A minibinder against a bacterial CHY-type protein

The target was a bacterial CHY-type domain-containing protein.

Target sequence: MEKVYGFLVDNQGRCQHYHTDLDIIANRCQICNKLYSCFKCHDENELHSFEGFDFNSNKLSVMCCVCGQEFSYKIYSELTNCPSCKSAFNPRCKLHKNIYTKATN

Starting binder sequence: NKELKKAKKVFLKYRKMLGLSKYPYKAYVREYEEDGKIVKVYSFAILEGGKPFAKISLDENSELIRIVYLDKELDKLIPIKFKDV

Co-folded model of the target and the binder:
Amino acid sequence: MEKVYGFLVDNQGRCQHYHTDLDIIANRCQICNKLYSCFKCHDENELHSFEGFDFNSNKLSVMCCVCGQEFSYKIYSELTNCPSCKSAFNPRCKLHKNIYTKATN
Amino acid sequence: NKELKKAKKVFLKYRKMLGLSKYPYKAYVREYEEDGKIVKVYSFAILEGGKPFAKISLDENSELIRIVYLDKELDKLIPIKFKDV
């Protein structure tokens, strides 16, 4: 399973900022290519701001931290549960789509 | 922006306290929704030769969230915590 960065409180991607049972995903920053538990963890540990991939990109930019399955953000956005391990995702994480992705150009 | 101007004044005090007043900086804002409210974070990256080596982040009330700097001997980013800021 790919390494997850951040101020982690467990081994399933929960961090000091977001740690409900459903907070199990990590997002990849395009600049540093690291998976972070959340954008706050990234911005507190990096000198650049988190930058996601284009929403329609096929790049694997989201990981389920329970099982290690990776997705594009577009695929992740259509899921309520991990298709591999069936773990439920936190639907409130999708409120930060404009941070974890960027517009195409 | 009145909020950014206040944050800049506070940042400049922290930059002076850290002895970094000779270095230029770049400011940026992150805005996001949390618990039905819009939250803003004002960040100031301190530069040497165009490259950031420290960053100060303030909330919408210009209170310190975090100071991070590159420790050249450890080759990693170190948070600085001020107890009474």
């Amino acid at each position: 399973m790919e390494k997850v960065y951040g101020f982690l409180v467990d081994n399933q991607g929960r961090c000091q900022h977001y740690h409900t049972d459903l907070d199990i995903i990590a997002n990849r920053c395009q600049i540093c290519n690291k998976l972070y538990s959340c954008f706050k963890c990234h911005d507190e540990n990096e000198l650049h701001s988190f930058e996601g991939f284009d929403f329609n990109s096929n790049k694997l930019s989201v990981m389920c931290c329970v099982c290690g399955q990776e997705f594009s953000y577009k695929i992740y956005s259509e899921l309520t549960n991990c298709p591999s391990c069936k773990s439920a995702f936190n639907p409130r994480c999708k409120l930060h789509k404009n941070i974890y992705t960027k517009a195409t150009n | 922006n009145k909020e950014l101007k206040k944050a800049k004044k506070v940042f400049l005090k922290y930059r002076k306290m850290l002895g970094l007043s000779k270095y230029p900086y770049k400011a940026y804002v992150r805005e996001y929704e949390e618990d039905g409210k819009i939250v803003k974070v004002y960040s100031f990256a301190i530069l040497e030769g165009g490259k950031p080596f420290a960053k100060i982040s303030l909330d919408e009330n210009s209170e310190l969230i975090r100071i991070v700097y590159l420790d050249k001997e450890l080759d990693k980013l170190i948070p600085i915590k001020f107890k009474d800021v």

Every structure described here, and every gain, loss or tie in binding, was computed rather than measured.

The first round paired Y32E with L77F. The binder's Tyr32, on strand 1, lay against target Phe39, Lys40 and Ile99 and hydrogen-bonded to Lys40; its Leu77, on strand 5, touched target Glu46 and Leu47. The pair was expected to weaken the complex, and no reliable pose emerged. Glutamate probably covered the greasy patch poorly, though either mutation could have been responsible.

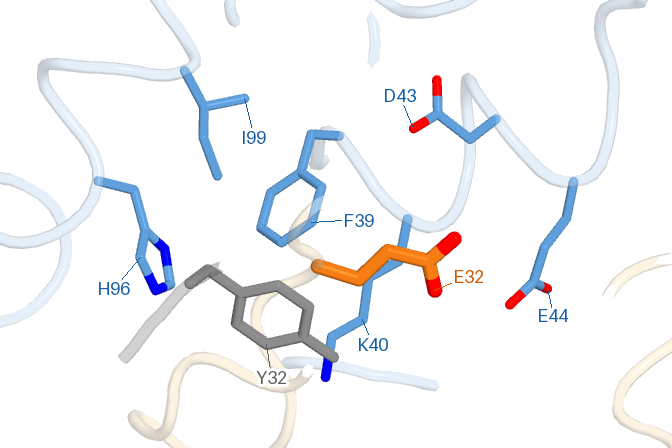
Y32E laid onto the earlier pose near target Phe39, Lys40 and Ile99, with the old side chain gray, the new one orange and target residues blue. Dashes in these pictures mark polar contacts in a single prediction; the text counts only contacts that most of the models share.

Round 2 tested E33F on strand 1, where the binder's Glu33 made a backbone hydrogen bond to target His96. Predicted binding was essentially unaffected. Phenylalanine kept the bond, as a main-chain interaction allows, and the starting design remained the running best.

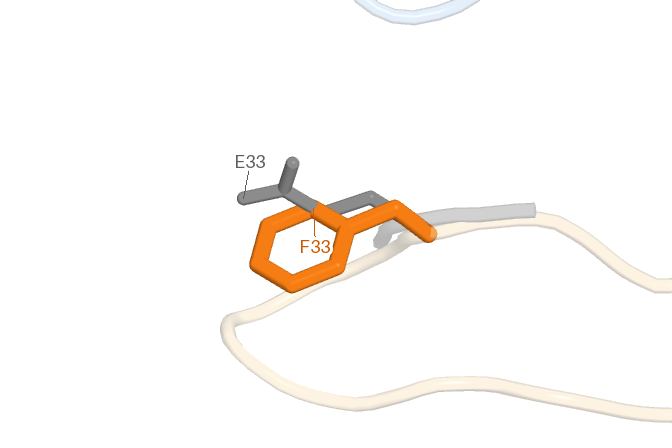
E33F, with no target residue close enough to be drawn.

Round 3 combined Y32V, at the binder tyrosine beside target Phe39, Lys40 and Ile99, with V68K, at a strand 4 valine that grazed target Glu44 and Leu47. The computed verdict was an impaired binder, which could not be placed with confidence. Valine may have been too short to replace the ring, but the new lysine was also a suspect.

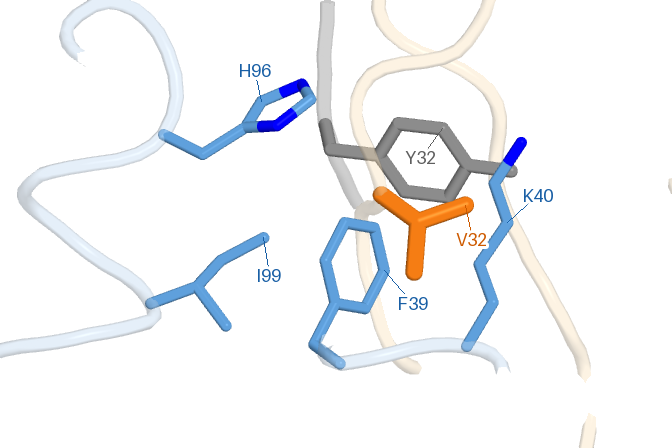
Y32V laid onto the earlier pose near target Phe39, Lys40 and Ile99.

Round 4 made R30Q and F53L. The binder's Arg30, on strand 1, rested against target Phe39 and Ile99, formed a salt bridge with Asp43 and hydrogen-bonded to the Phe50 backbone. Its Phe53, on strand 3, only brushed target Leu47. A weaker complex was predicted, with no dependable pose. Glutamine lacks arginine's charge and reach, a plausible cause that was not tested alone.

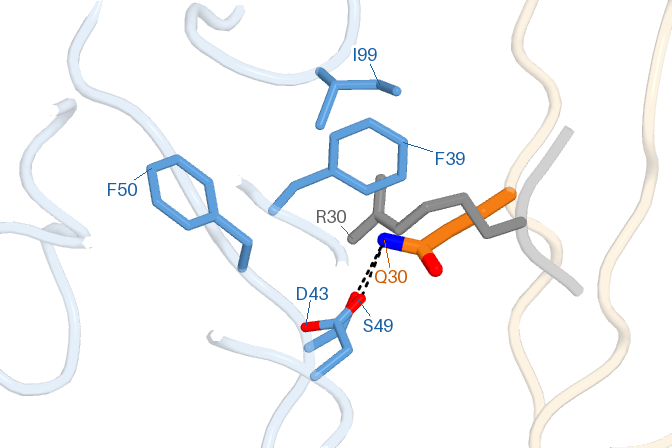
R30Q beside target Phe39, Asp43, Phe50 and Ile99.

Round 5 tried E33R, again at the binder residue whose backbone bonded to target His96. Modelled binding suffered, and the pose became uncertain. The contacts did not explain why, since arginine has the same backbone.

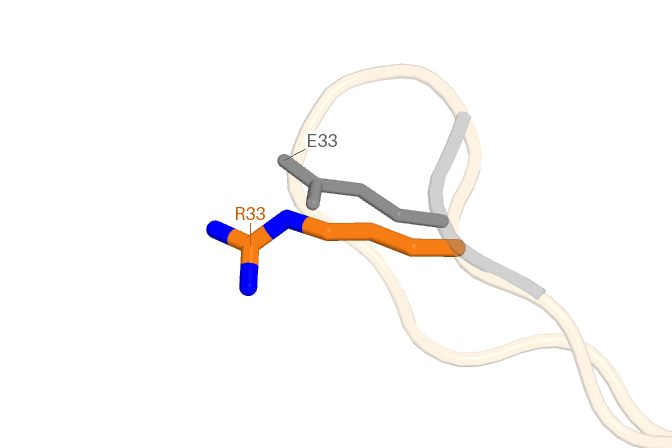
E33R, with no target residue within drawing range.

Round 6 put E33Y at that position and added D84N at a binder loop aspartate with no steady target contact. The predicted verdict was an improved binder, and it became the running best. Tyr33 kept the backbone bond, while Asn84 still made no lasting contact. Elsewhere, binder Tyr28 and Val68 engaged target Leu47, and binder Asp35 lost a salt bridge to target Arg92. Removing two negative charges may have suited a target face bearing several acids, but neither mutation could be credited alone.

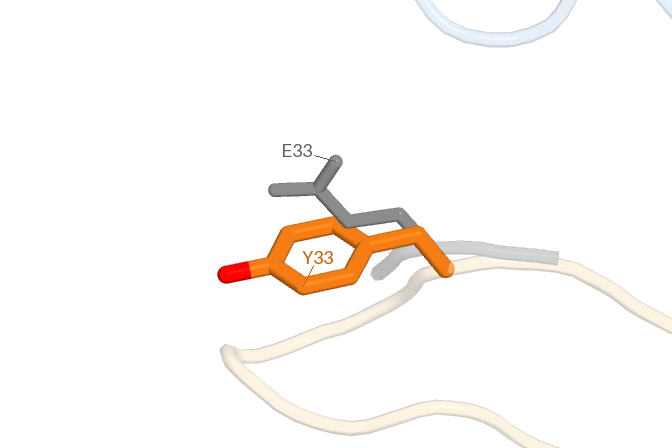
E33Y, with no target residue near enough to show.

Round 7 tested E34V. The binder's Glu34, on strand 1, lay against target Tyr18, hydrogen-bonded to it and formed a salt bridge with target Lys40. The mutation was expected to weaken the complex greatly, and it left no trustworthy pose. Valine can make neither polar interaction, so the carboxylate was probably an anchor.

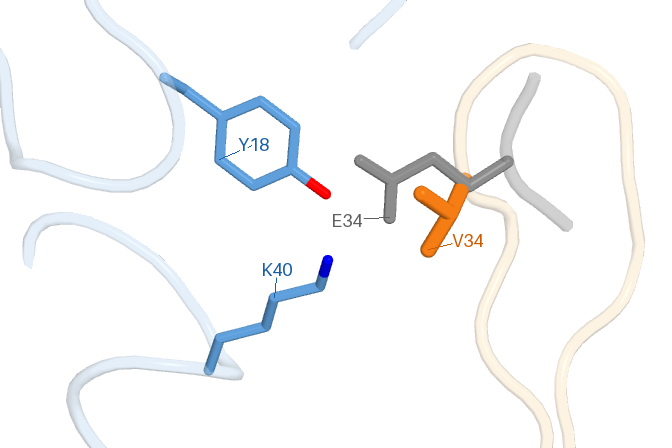
E34V beside target Tyr18 and Lys40.

Round 8 made Y28F and E31D on strand 1. The binder's Tyr28 touched target His48 and Ser49 and hydrogen-bonded to the Leu47 backbone, while its Glu31 skimmed target Ile99. Computed binding was about the same, and the pair was not kept. Phe28 retained the ring contacts without the hydrogen bond, and Asp31 had no steady contact, suggesting that both lost interactions were dispensable.

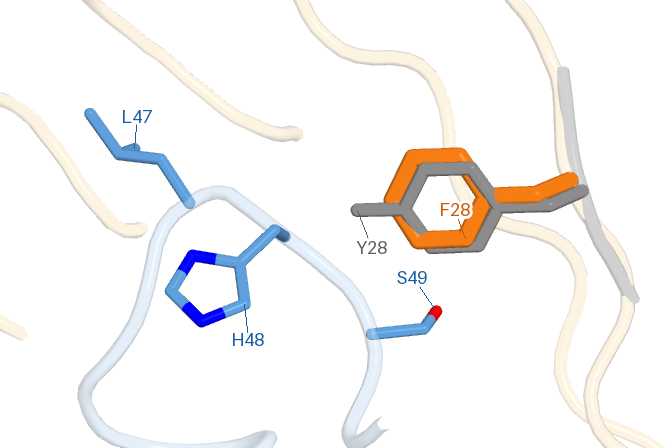
Y28F beside target Leu47, His48 and Ser49.

Round 9 tried E34Y at the binder glutamate that held target Tyr18 and Lys40. The predicted verdict was an impaired binder, without a secure pose. Tyrosine offers a hydroxyl but no negative charge, so this result, like that for valine, pointed to the salt bridge.

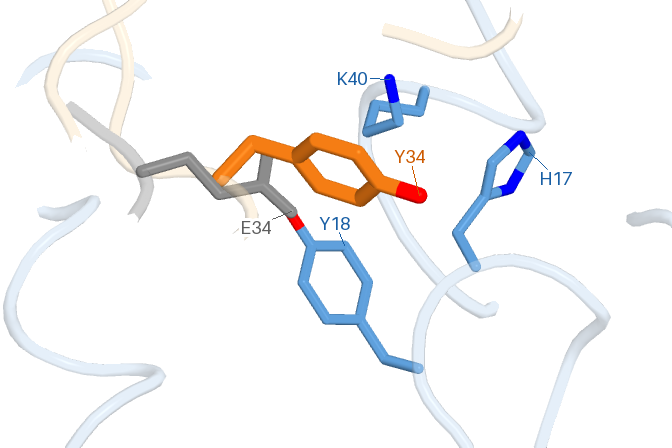
E34Y beside target His17, Tyr18 and Lys40.

Round 10 tested K81R on strand 5, where the binder's Lys81 formed a salt bridge with target Glu44. The complex was expected to be about as strong as before. Arginine kept the bridge and added a hydrogen bond to target Gln16, while binder Tyr28 lost its bond to target Leu47. Either positive side chain seemed adequate, and lysine stayed.

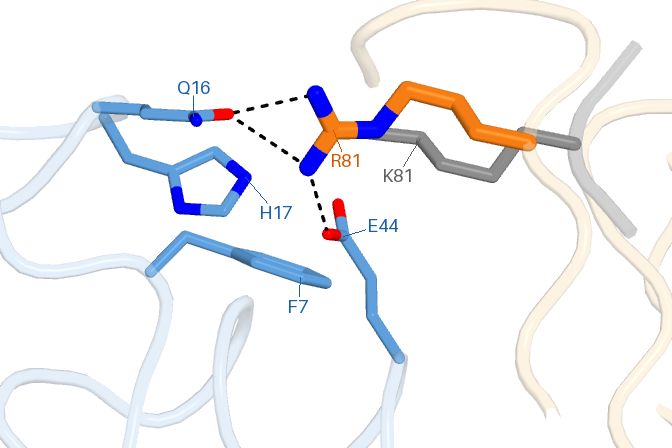
K81R beside target Gln16, His17 and Glu44.

Round 11 made R66Y on strand 4, where the binder's Arg66 lay against target Glu44 without forming a salt bridge. Predicted binding improved greatly, giving a new running best. Tyr66 rested on target Asp43 and Glu44 and hydrogen-bonded to the Asp43 backbone. Binder Val68 and Pro79 gained contact with target Asn45, and Pro79 also with Phe7, although binder Tyr28 lost contacts. A rigid ring with a hydrogen-bonding tip probably fitted this helical stretch better than a flexible charged chain.

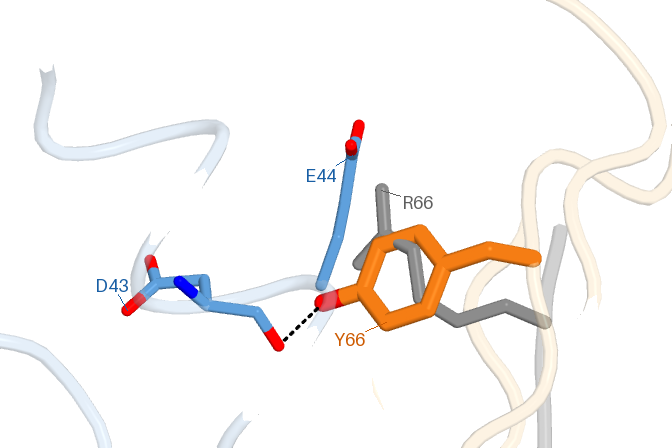
R66Y beside target Asp43 and Glu44.

Round 12 combined Y33L, Y66R and V85Q. The binder's Tyr33 now touched target Leu95 as well as bonding to His96, its Tyr66 held target Asp43 and Glu44, and its terminal Val85 made a backbone hydrogen bond to target Lys40. The computed verdict was a severely impaired binder with no credible pose. Undoing the previous round's gain was a likely cause, though the other mutations may have contributed.

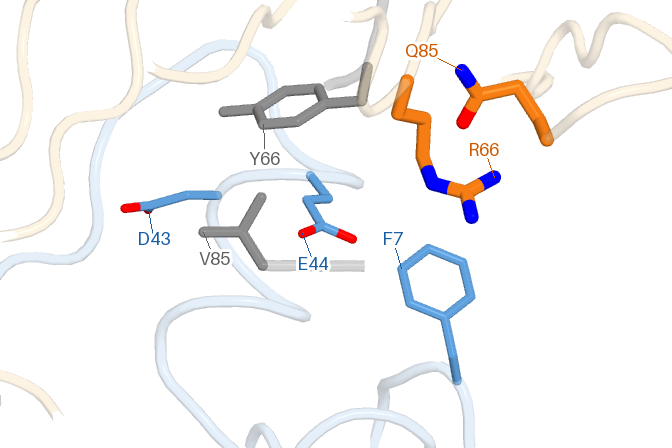
Y66R and V85Q, with target Phe7, Asp43 and Glu44.

Round 13 made R30E, F53Y and K81F. The binder's Arg30 bridged to target Asp43, and its Phe53 grazed target Leu47. Its Lys81 by now touched target Phe7, hydrogen-bonded to Gln16 and His17, and bridged to Glu44. A much weaker complex was predicted, and no pose could be trusted. The set removed two salt bridges and put an acid where it could repel Asp43, but the individual costs could not be separated.

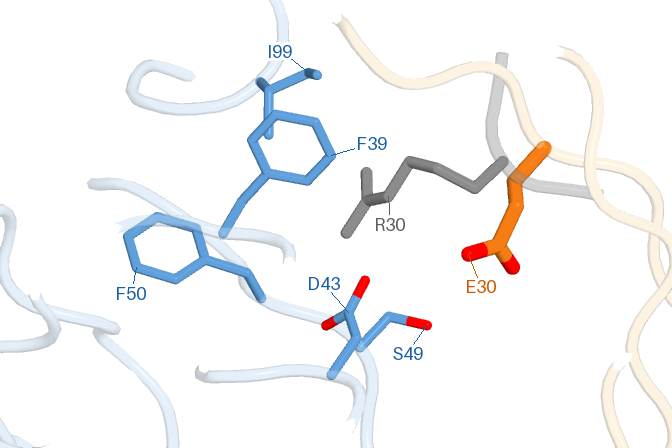
R30E laid onto the earlier pose near target Phe39, Asp43 and Phe50.

Round 14 brought together Y32W, A45V and L58F. The binder's Tyr32 covered target Phe39, Lys40 and Ile99, while its Ala45 (strand 2) and Leu58 (strand 3) had no steady target contact. Modelled binding improved, and all three mutations entered the running best. Trp32 kept the tyrosine's partners and added target His96, Val45 just reached target Leu47, and Phe58 made no lasting contact. Binder Asn84 also met target His17. The broader ring was a plausible source of the gain, although it was never isolated.

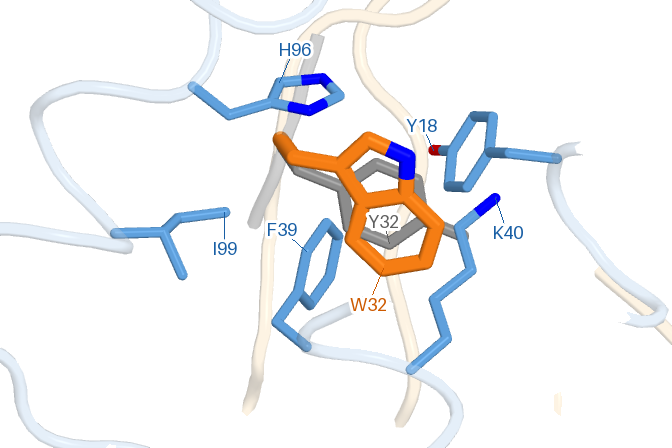
Y32W beside target Phe39, Lys40, His96 and Ile99.

Round 15 repeated K81R, with the binder's lysine now engaging target Phe7, Gln16, His17 and Glu44. The predicted verdict was an equivalent binder. Arginine reached the same partners, though binder Asn84 lost touch with target His17. The two bases again appeared interchangeable, and lysine was retained.

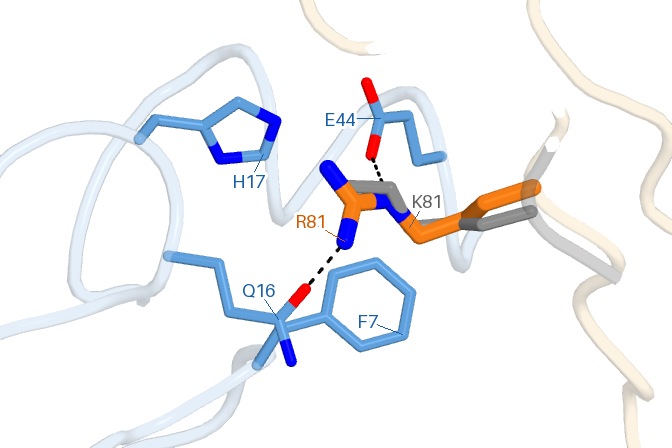
K81R beside target Phe7, Gln16, His17 and Glu44.

Round 16 tested V68Y, where the binder's Val68 rested against target Asn45. The mutation was expected to weaken the complex sharply. Tyr68 lay against target Glu44 and hydrogen-bonded to its backbone, but binder Tyr66, Leu77 and Pro79 lost contact with target Asp43, Glu46 and Phe7, respectively. The bulky ring probably disturbed its neighbours' fit, costing more than its new bond returned.

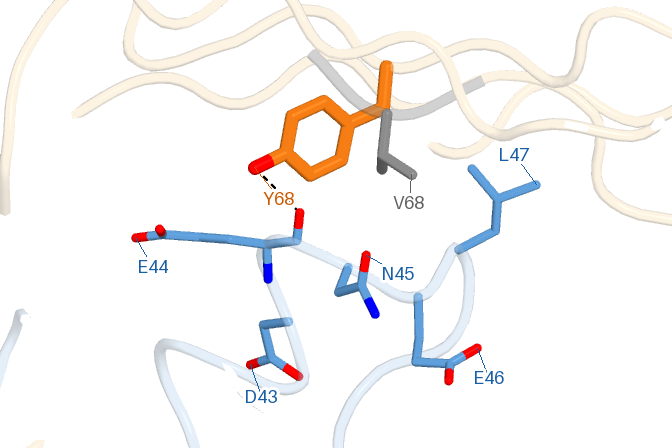
V68Y beside target Asp43, Glu44, Asn45 and Glu46.

Round 17 made V45S, K81A and N84S. The binder's Val45 brushed target Leu47, its Lys81 held target Phe7, Gln16, His17 and Glu44, and its Asn84 touched His17. Predicted binding suffered badly. Ser45 still grazed Leu47, but Ala81 and Ser84 made no steady contact. Binder Tyr66 lost its hydrogen bond and binder Leu77 its contacts, despite some gains at binder Tyr28 and Val68. Losing the lysine's network was the likeliest cause, though not an isolated one.

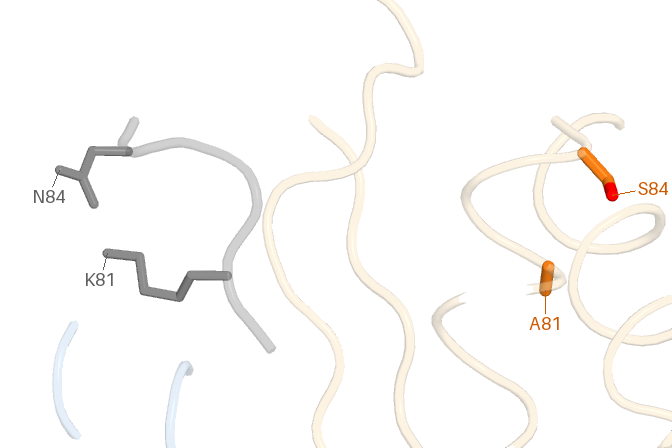
K81A and N84S, with the old binder laid onto the new pose and no target residue close enough to be drawn.

The best design overall came from round 14 and carried Y32W, E33Y, A45V, L58F, R66Y and D84N. It had a confidently modelled interface and was predicted to bind far better than the start.

Final binder sequence: NKELKKAKKVFLKYRKMLGLSKYPYKAYVREWYEDGKIVKVYSFVILEGGKPFAKISFDENSELIYIVYLDKELDKLIPIKFKNV

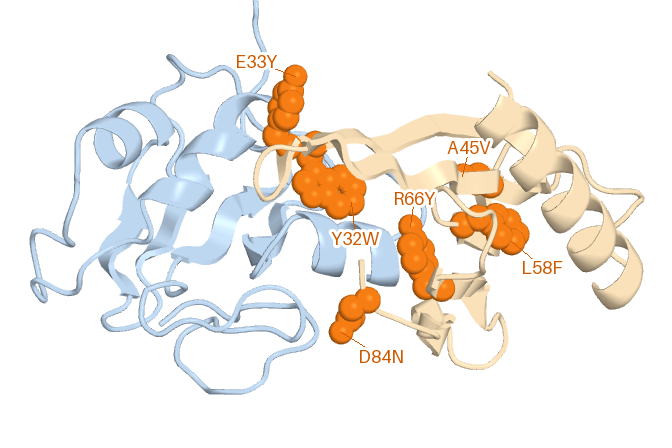
The final complex, with the target pale blue, the binder pale orange and side chains that differ from the start as orange spheres.

The predictions favored a binder that combined aromatic cover with well-placed charges. On strand 1, that meant arginine at position 30 for target Asp43, a large aromatic at 32 over target Phe39, Lys40 and Ile99, and glutamate at 34 for target Tyr18 and Lys40. Farther along the binder, they favored tyrosine at 66 against target Asp43 and Glu44, compact valine at 68 beside target Asn45, and lysine or arginine at 81 for target Glu44. Single mutations supported the choices at 34, 66 and 68, whereas the need for those at 30, 32 and 81 was inferred from combined changes. Binder position 33 accepted aromatic rings, and position 28 managed without its hydroxyl. The predictions argued against removing the salt-bridging charges, shrinking residue 32, placing arginine at 33 or 66, and crowding position 68 with a ring.